Mutating a nanobody against riboflavin synthase

The target was riboflavin synthase, or possibly one domain of it: MFTGIIEELGEVLAVEILSDAARFTIRGPVVTADATHGASIAVNGVCLTVTDPTGADTLAEGRFTADVMAESLSRSSLGDLAPGDRVNLERPMSAAGRFGGHIVQGHVDGTGTVLARSPSEHWEVVSIGLPARLARYVVEKGSITVDGISLTVASVSDAAAAGESAFTVSLIPATLAQTTLGIKRPGARVNLEVDVIAKYTERLLAGPARIADPEGAAPEGSDPEGSDPEGAALAAASAGAAR

The starting binder was a 126-residue nanobody: QVQLVESGGGLVQAGDSLRLSCAASGRTSQVFIMAWFRQAPGKEREFVAAINLLLGDTYYADSVRGRFTISKDNAKNTVNLRMNSLKSEDTAIYYCAASLRVNIPYLDEPEEYNYWGQGTQVTVSS

Structure prediction before any mutation:
Amino acid sequence: MFTGIIEELGEVLAVEILSDAARFTIRGPVVTADATHGASIAVNGVCLTVTDPTGADTLAEGRFTADVMAESLSRSSLGDLAPGDRVNLERPMSAAGRFGGHIVQGHVDGTGTVLARSPSEHWEVVSIGLPARLARYVVEKGSITVDGISLTVASVSDAAAAGESAFTVSLIPATLAQTTLGIKRPGARVNLEVDVIAKYTERLLAGPARIADPEGAAPEGSDPEGSDPEGAALAAASAGAAR
Amino acid sequence: QVQLVESGGGLVQAGDSLRLSCAASGRTSQVFIMAWFRQAPGKEREFVAAINLLLGDTYYADSVRGRFTISKDNAKNTVNLRMNSLKSEDTAIYYCAASLRVNIPYLDEPEEYNYWGQGTQVTVSS
């Protein structure tokens, strides 16, 4: 469990292809200070397991490795990373810790695209494209995780017939200086995790799923689409980027 | 650093088939996408096909879709382009390119690729 309060802006040192995974080597001296083999670290909001495949003293040097499965790369913006890129890092919440942000699992629900940035004197408003299947979980003044950062939704614009849904967040100077959202430009992908409470609330309020009717009429109210669609959305985004 | 060497070019007649290969050497564990581009005389370099070496996805320009097939040979660190039903407009120098990113936003943009081969000539006569 994470809070969405970024502890460190780390650096990707290497990305290496494996059979069904990519191996990331990441510099993060703050988050590695108390890490051990098998520990968890969120990287841009994706919960990764620390590995030490060489037996080298990488953790003592402020670095860690993590293997990311091909499916996780296709469903997240981690596939966009190369050596030299910066990443948001957070350790798991301690048992005695506080939720400085909101409940963050480190399980990305999809990706969004930075659409526009509107700087002002004291903050910057960032508009982020929102996959239609996630839009129902995103509400004004609600919580959302963007690249692992716990943020308050400032506004939501739902797609009309042809447009893409979007939301905005207001970023203070500290967030801009200390996270990937100070670096990413329009066109860049970000990881999105919706507030898990919204998903549980939807599931629990859909009550008809608990009513079995082996011979009656099908319930007219369907459960909303959960998080199960889609690697198709991430694949479509990758194909669109190729254009 | 990665080195790319193309092979398999040559002179063929329209309607023939040809197979190009691109061999990668050096730090090949850093290569995630390999692509073919081509450049006809007096024209800009244009995208032909790409393959993601981790995810297995393949991509094709509209002009070659259904005629060309890109594939990988993991044992040899090579990527092949099988070109069927060749046309005179397929005449070009074919270049292999490689990217260090698992995903790139514009597969058809040369600027997204970190390494390039020297090219191999394909000539399709009438």

The site spanned the target's strand and loops around Val15 to Ala22 and its helical and loop stretch from Ala70 to Asp85. The binder's CDR1 met the first region, CDR3 met the second, and CDR2 bridged them. Numbering runs sequentially along each chain, not by an antibody scheme. All structures and outcomes here were computed, and none was measured in a laboratory. Each mutant was compared with the parent sequence, meaning the best design up to that point.

1. Binder mutations Asn103 to Tyr, Ile104 to Phe and Tyr106 to Arg together had a strongly negative predicted effect. Asn103 had rested against target Gly79, sharing a backbone hydrogen bond, while the other positions made no stable contact. The mutant could not be placed reliably, and no single mutation could be blamed.

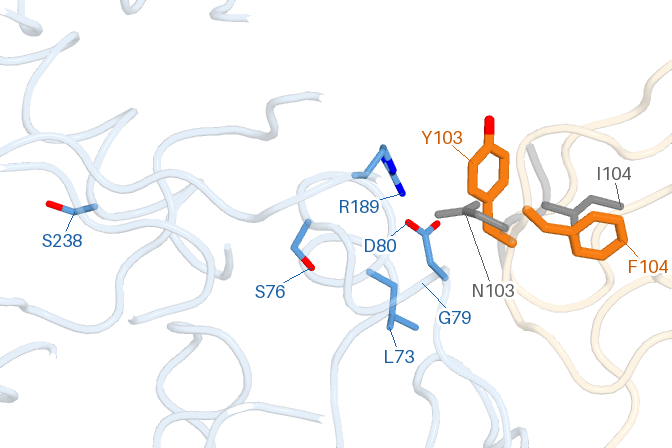
Asn103 to Tyr and Ile104 to Phe near target Gly79, Asp80 and Arg189, with old side chains gray, new ones orange and target residues blue. Throughout, dashed lines are the polar contacts of just the one model drawn; a bond that most other predictions lack is treated as absent in the text.

2. With binder Ile104 to Leu alone, the modelled interaction got weaker, and the binding position became uncertain. Ile104 had no consistent target contact to lose. Its branching near the backbone may have helped shape CDR3.

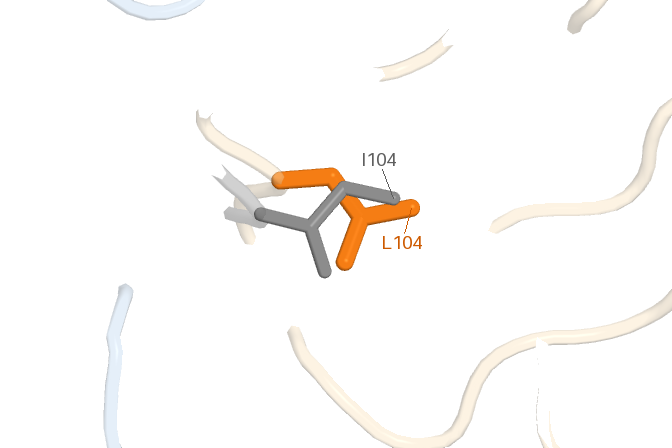
Ile104 to Leu, with no target residue close enough to draw.

3. Changing binder Phe32 to Leu made the modelled interaction much weaker. The CDR1 ring had lain against target Val15, Glu16, Ile17 and Ala22, and without it no dependable arrangement emerged. Leucine is also hydrophobic, so the ring's size and flat shape probably mattered.

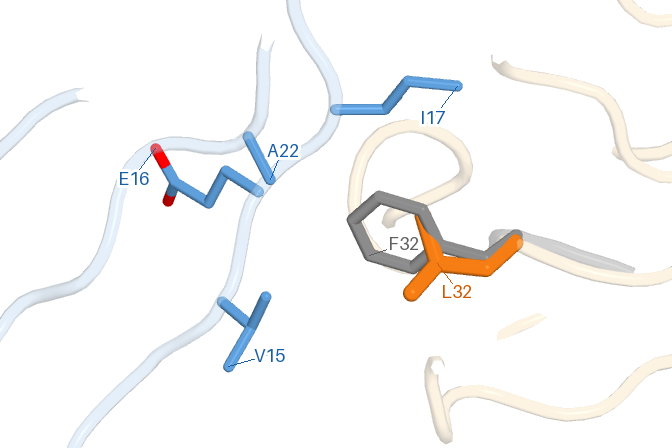
Phe32 to Leu, overlaid on the parent's pose beside target Val15, Glu16, Ile17 and Ala22.

4. For binder Phe32 to Tyr, Tyr106 to Lys and Asp108 to Glu, the predicted effect was strongly negative. The complex was no longer well defined. Only Phe32 had been in steady contact with the target, making it a suspect, but this mutant did not isolate it.

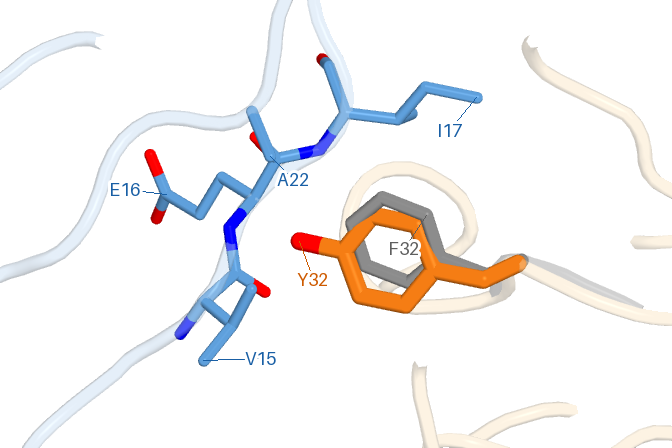
Phe32 to Tyr, overlaid on the parent's pose beside target Val15, Glu16, Ile17 and Ala22.

5. Binder Arg101 to Asn left the modelled interaction far weaker. Arginine had formed a salt bridge with target Asp85, hydrogen-bonded to the Asp80 backbone and leaned on Ala82. Asparagine, short and neutral, cannot offer that reach or charge, which may explain why the mutant found no convincing placement.

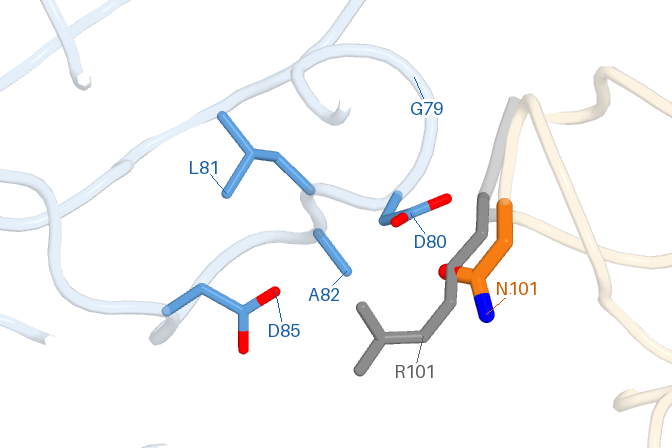
Arg101 to Asn near target Asp80, Ala82 and Asp85.

6. Replacing binder Leu54 with Arg had a large negative predicted effect. This CDR2 leucine had nestled among target Ile17, Asp20, Ala21 and Ala70, and the mutant lacked a reliable binding position. Despite the nearby aspartate, this mostly nonpolar patch seemed ill suited to a long, charged side chain.

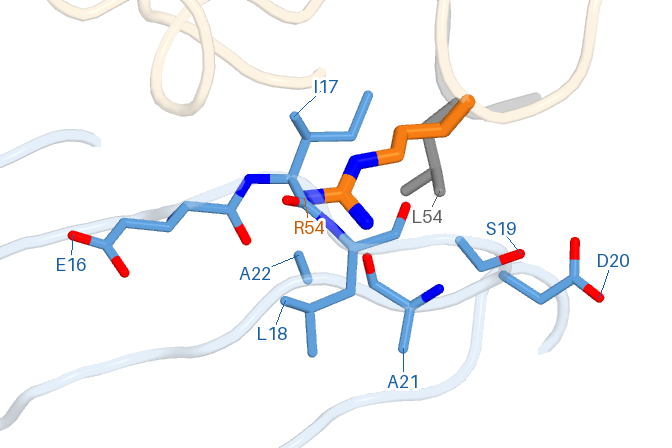
Leu54 to Arg, overlaid on the parent's pose near target Ile17, Asp20 and Ala21.

7. When binder Tyr59 became Ser, the modelled interaction got stronger. Neither side chain touched the target consistently, so the contacts did not explain the gain. This mutant became the parent sequence.

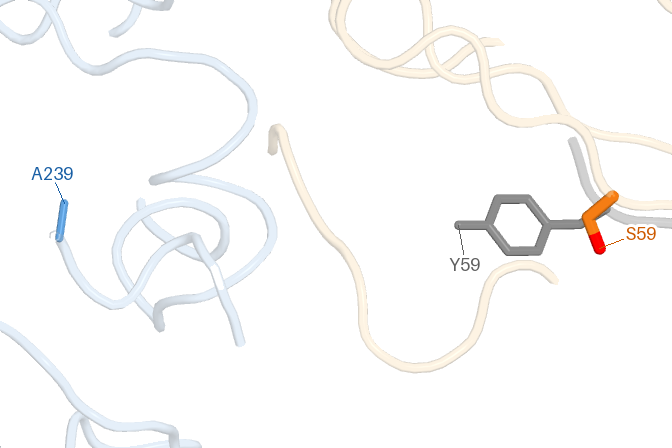
Tyr59 to Ser near target Ala239.

8. Binder Val102 to Phe had a strongly positive predicted effect. Like valine, phenylalanine lay against target Leu73 and Gly79 and kept the backbone hydrogen bond to Gly79, but it also reached Ser74. The larger ring probably covered this helical surface more fully, although binder Leu55 lost its packing against target Ala70. The mutation was carried forward.

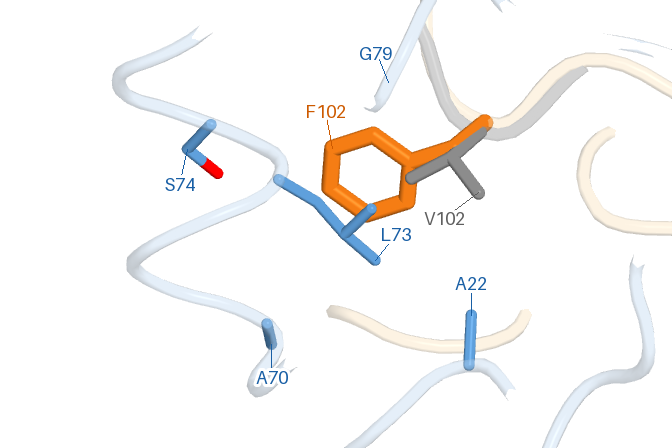
Val102 to Phe beside target Leu73, Ser74 and Gly79.

9. Combining binder Ser29 to Pro, Leu53 to Pro and Leu54 to Phe made the modelled interaction much weaker. Ser29 had shared a backbone hydrogen bond with target Ile17, Leu53 had grazed Ile17, and Leu54 had filled the adjoining patch. No trustworthy complex remained. Proline lacks a backbone NH and restricts loop shape, while phenylalanine adds bulk, so any of the mutations could have been responsible.

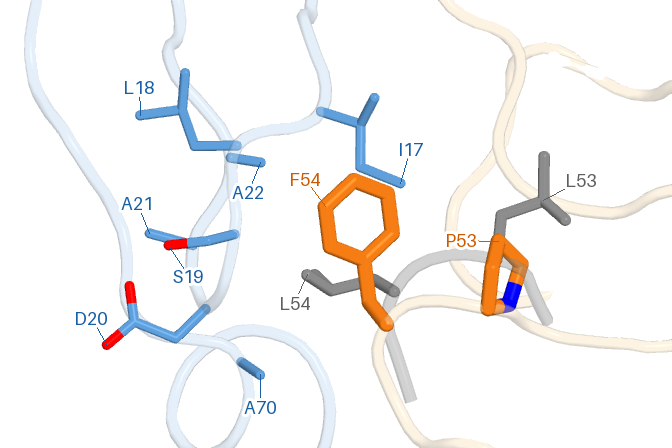
Leu53 to Pro and Leu54 to Phe, overlaid on the parent's pose near target Ile17, Asp20, Ala21 and Ala70.

10. The predicted effect of binder Ser99 to Gly was neutral. This CDR3 position had no lasting target contact before or after, and the parent sequence kept its serine.

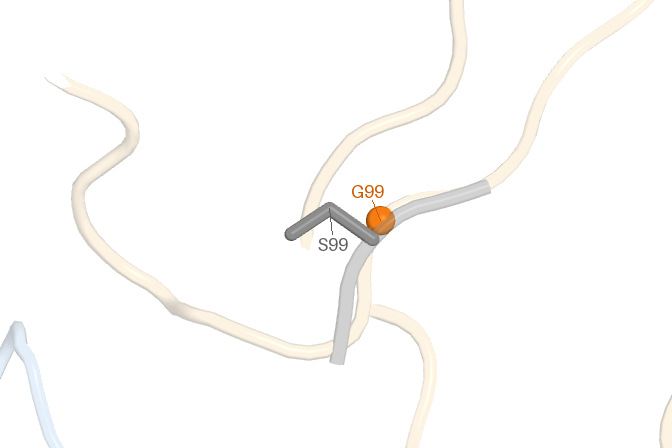
Ser99 to Gly, with no target residue within drawing distance.

11. With binder Leu55 to Phe, the modelled interaction became far weaker. Leu55 had by then only brushed target Ala70 and Ser74, yet the mutant could not be positioned with confidence. There may have been too little room for another ring near the helix contacted by binder Phe102.

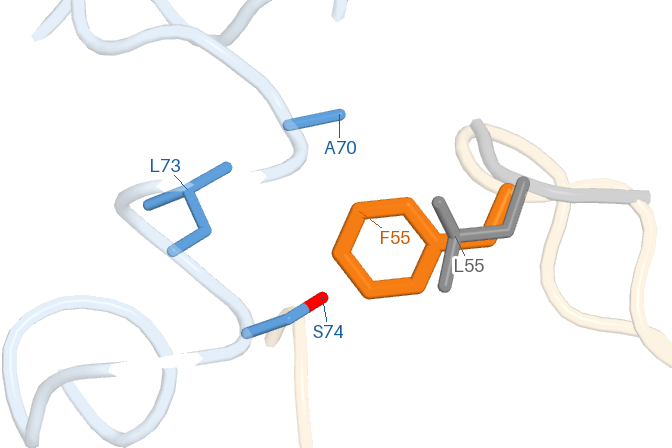
Leu55 to Phe, overlaid on the parent's pose beside target Ala70, Leu73 and Ser74.

12. Together, binder Met34 to Val, Leu55 to Val and Pro110 to Glu had a positive predicted effect. Val55 lightly touched target Ala70 and no longer reached Ser74, while positions 34 and 110 still made no regular contact. A smaller residue at 55 fitted the idea of limited room, but credit could not be assigned. All three mutations entered the parent sequence.

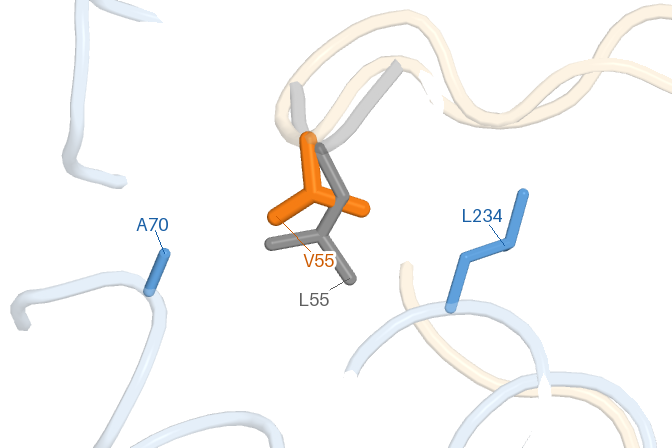
Leu55 to Val near target Ala70 and Leu234, with the old binder overlaid on the new pose.

13. Binder Thr58 to Ile left the modelled interaction essentially unchanged. Neither residue engaged the target steadily, so the added hydrophobic surface apparently found no partner. The mutation was not kept.

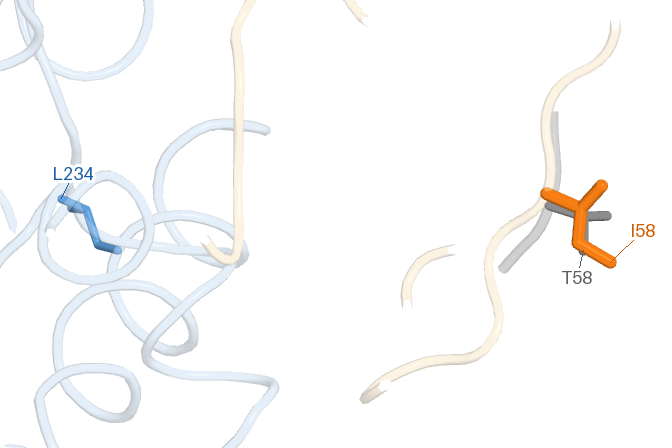
Thr58 to Ile near target Leu234.

14. On its own, binder Phe32 to Tyr had a strongly negative predicted effect. Phenylalanine had still covered target Val15, Glu16, Ile17 and Ala22, whereas the mutant had no well-defined placement. The only addition was a hydroxyl, which perhaps lacked space or a hydrogen-bond partner. Taken with the leucine result, this suggested a close fit around phenylalanine.

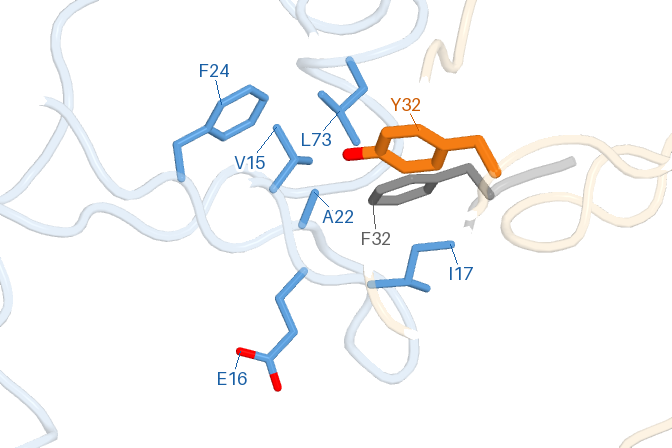
Phe32 to Tyr among target Val15, Glu16, Ile17, Ala22, Phe24 and Leu73.

15. Binder Asn103 to Tyr, this time alone, was neutral in its predicted effect. The backbone hydrogen bond to target Gly79 survived. Asparagine's packing on Gly79 and the hydrogen bond it had by then made to Asp80 gave way to contacts with Arg189 and Ala236, apparently an even trade. This cast suspicion on the other mutations in the first mutant, though the parent sequence had since changed. Asn103 stayed.

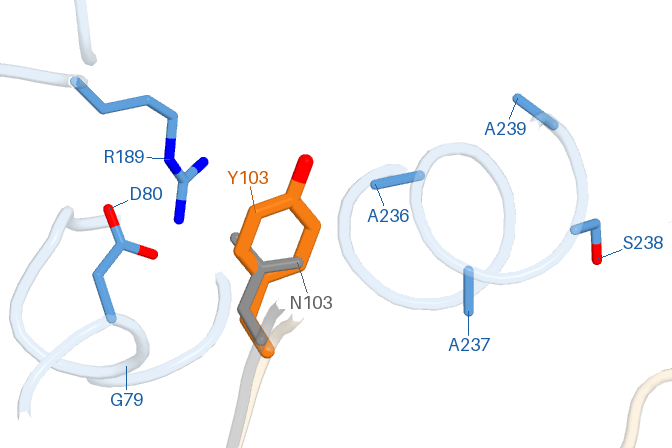
Asn103 to Tyr near target Gly79, Asp80, Arg189 and Ala236.

16. After binder Asn52 to Arg, the modelled interaction got much weaker. Neither residue held a steady target contact, but the nanobody shifted on the target. Arginine may have disturbed the CDR2 loop carrying Leu54, though the contacts did not establish a cause.

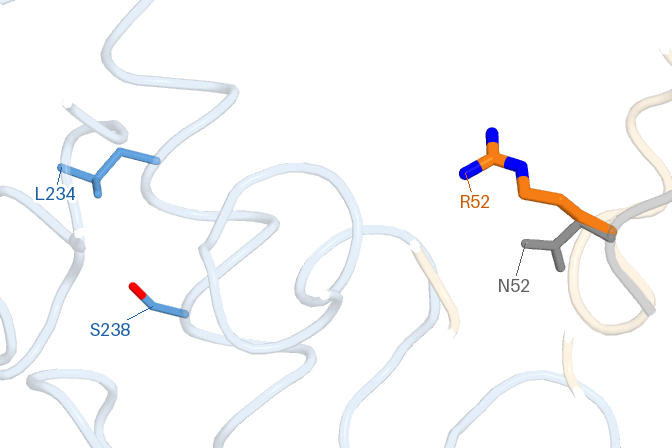
Asn52 to Arg near target Leu234 and Ser238.

The best design overall was the twelfth mutant, carrying Met34 to Val, Leu55 to Val, Tyr59 to Ser, Val102 to Phe and Pro110 to Glu. Its interface was modelled with confidence, and its predicted interaction was much stronger than that of the starting binder.

Its sequence was: QVQLVESGGGLVQAGDSLRLSCAASGRTSQVFIVAWFRQAPGKEREFVAAINLLVGDTSYADSVRGRFTISKDNAKNTVNLRMNSLKSEDTAIYYCAASLRFNIPYLDEEEEYNYWGQGTQVTVSS

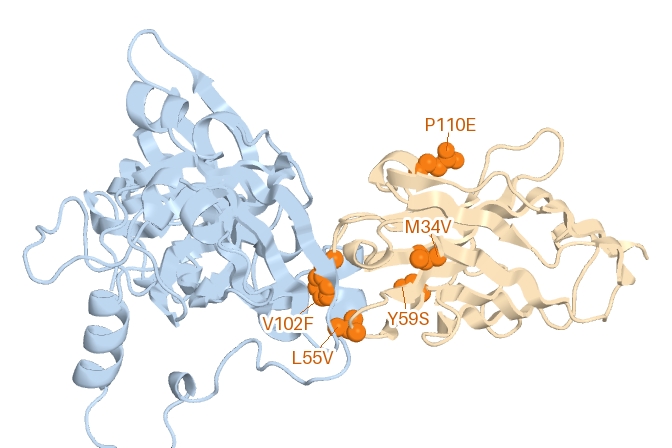
The final complex, with the target pale blue, the binder pale orange and side chains that differ from the start as orange spheres.

The predictions favored a binder with nonpolar side chains closely fitted to this target: Phe32 against target Val15 to Ile17 and Ala22, Leu54 between target Ile17 and Ala70, and Phe102 over target Leu73, Ser74 and Gly79. Binder Leu100 added contact with target Pro83. They also favored a long, positive side chain at binder position 101, where arginine paired with target Asp85. Backbone hydrogen bonds ran from binder Ser29 to target Ile17 and from binder positions 102 and 103 to target Gly79, with either asparagine or tyrosine tolerated at 103.

On the binder, the predictions argued against leucine or tyrosine at 32, arginine at 52 or 54, phenylalanine at 55, asparagine at 101 and leucine at 104. They favored serine over tyrosine at 59 for reasons the contacts left open, so even positions without steady target contact deserved care.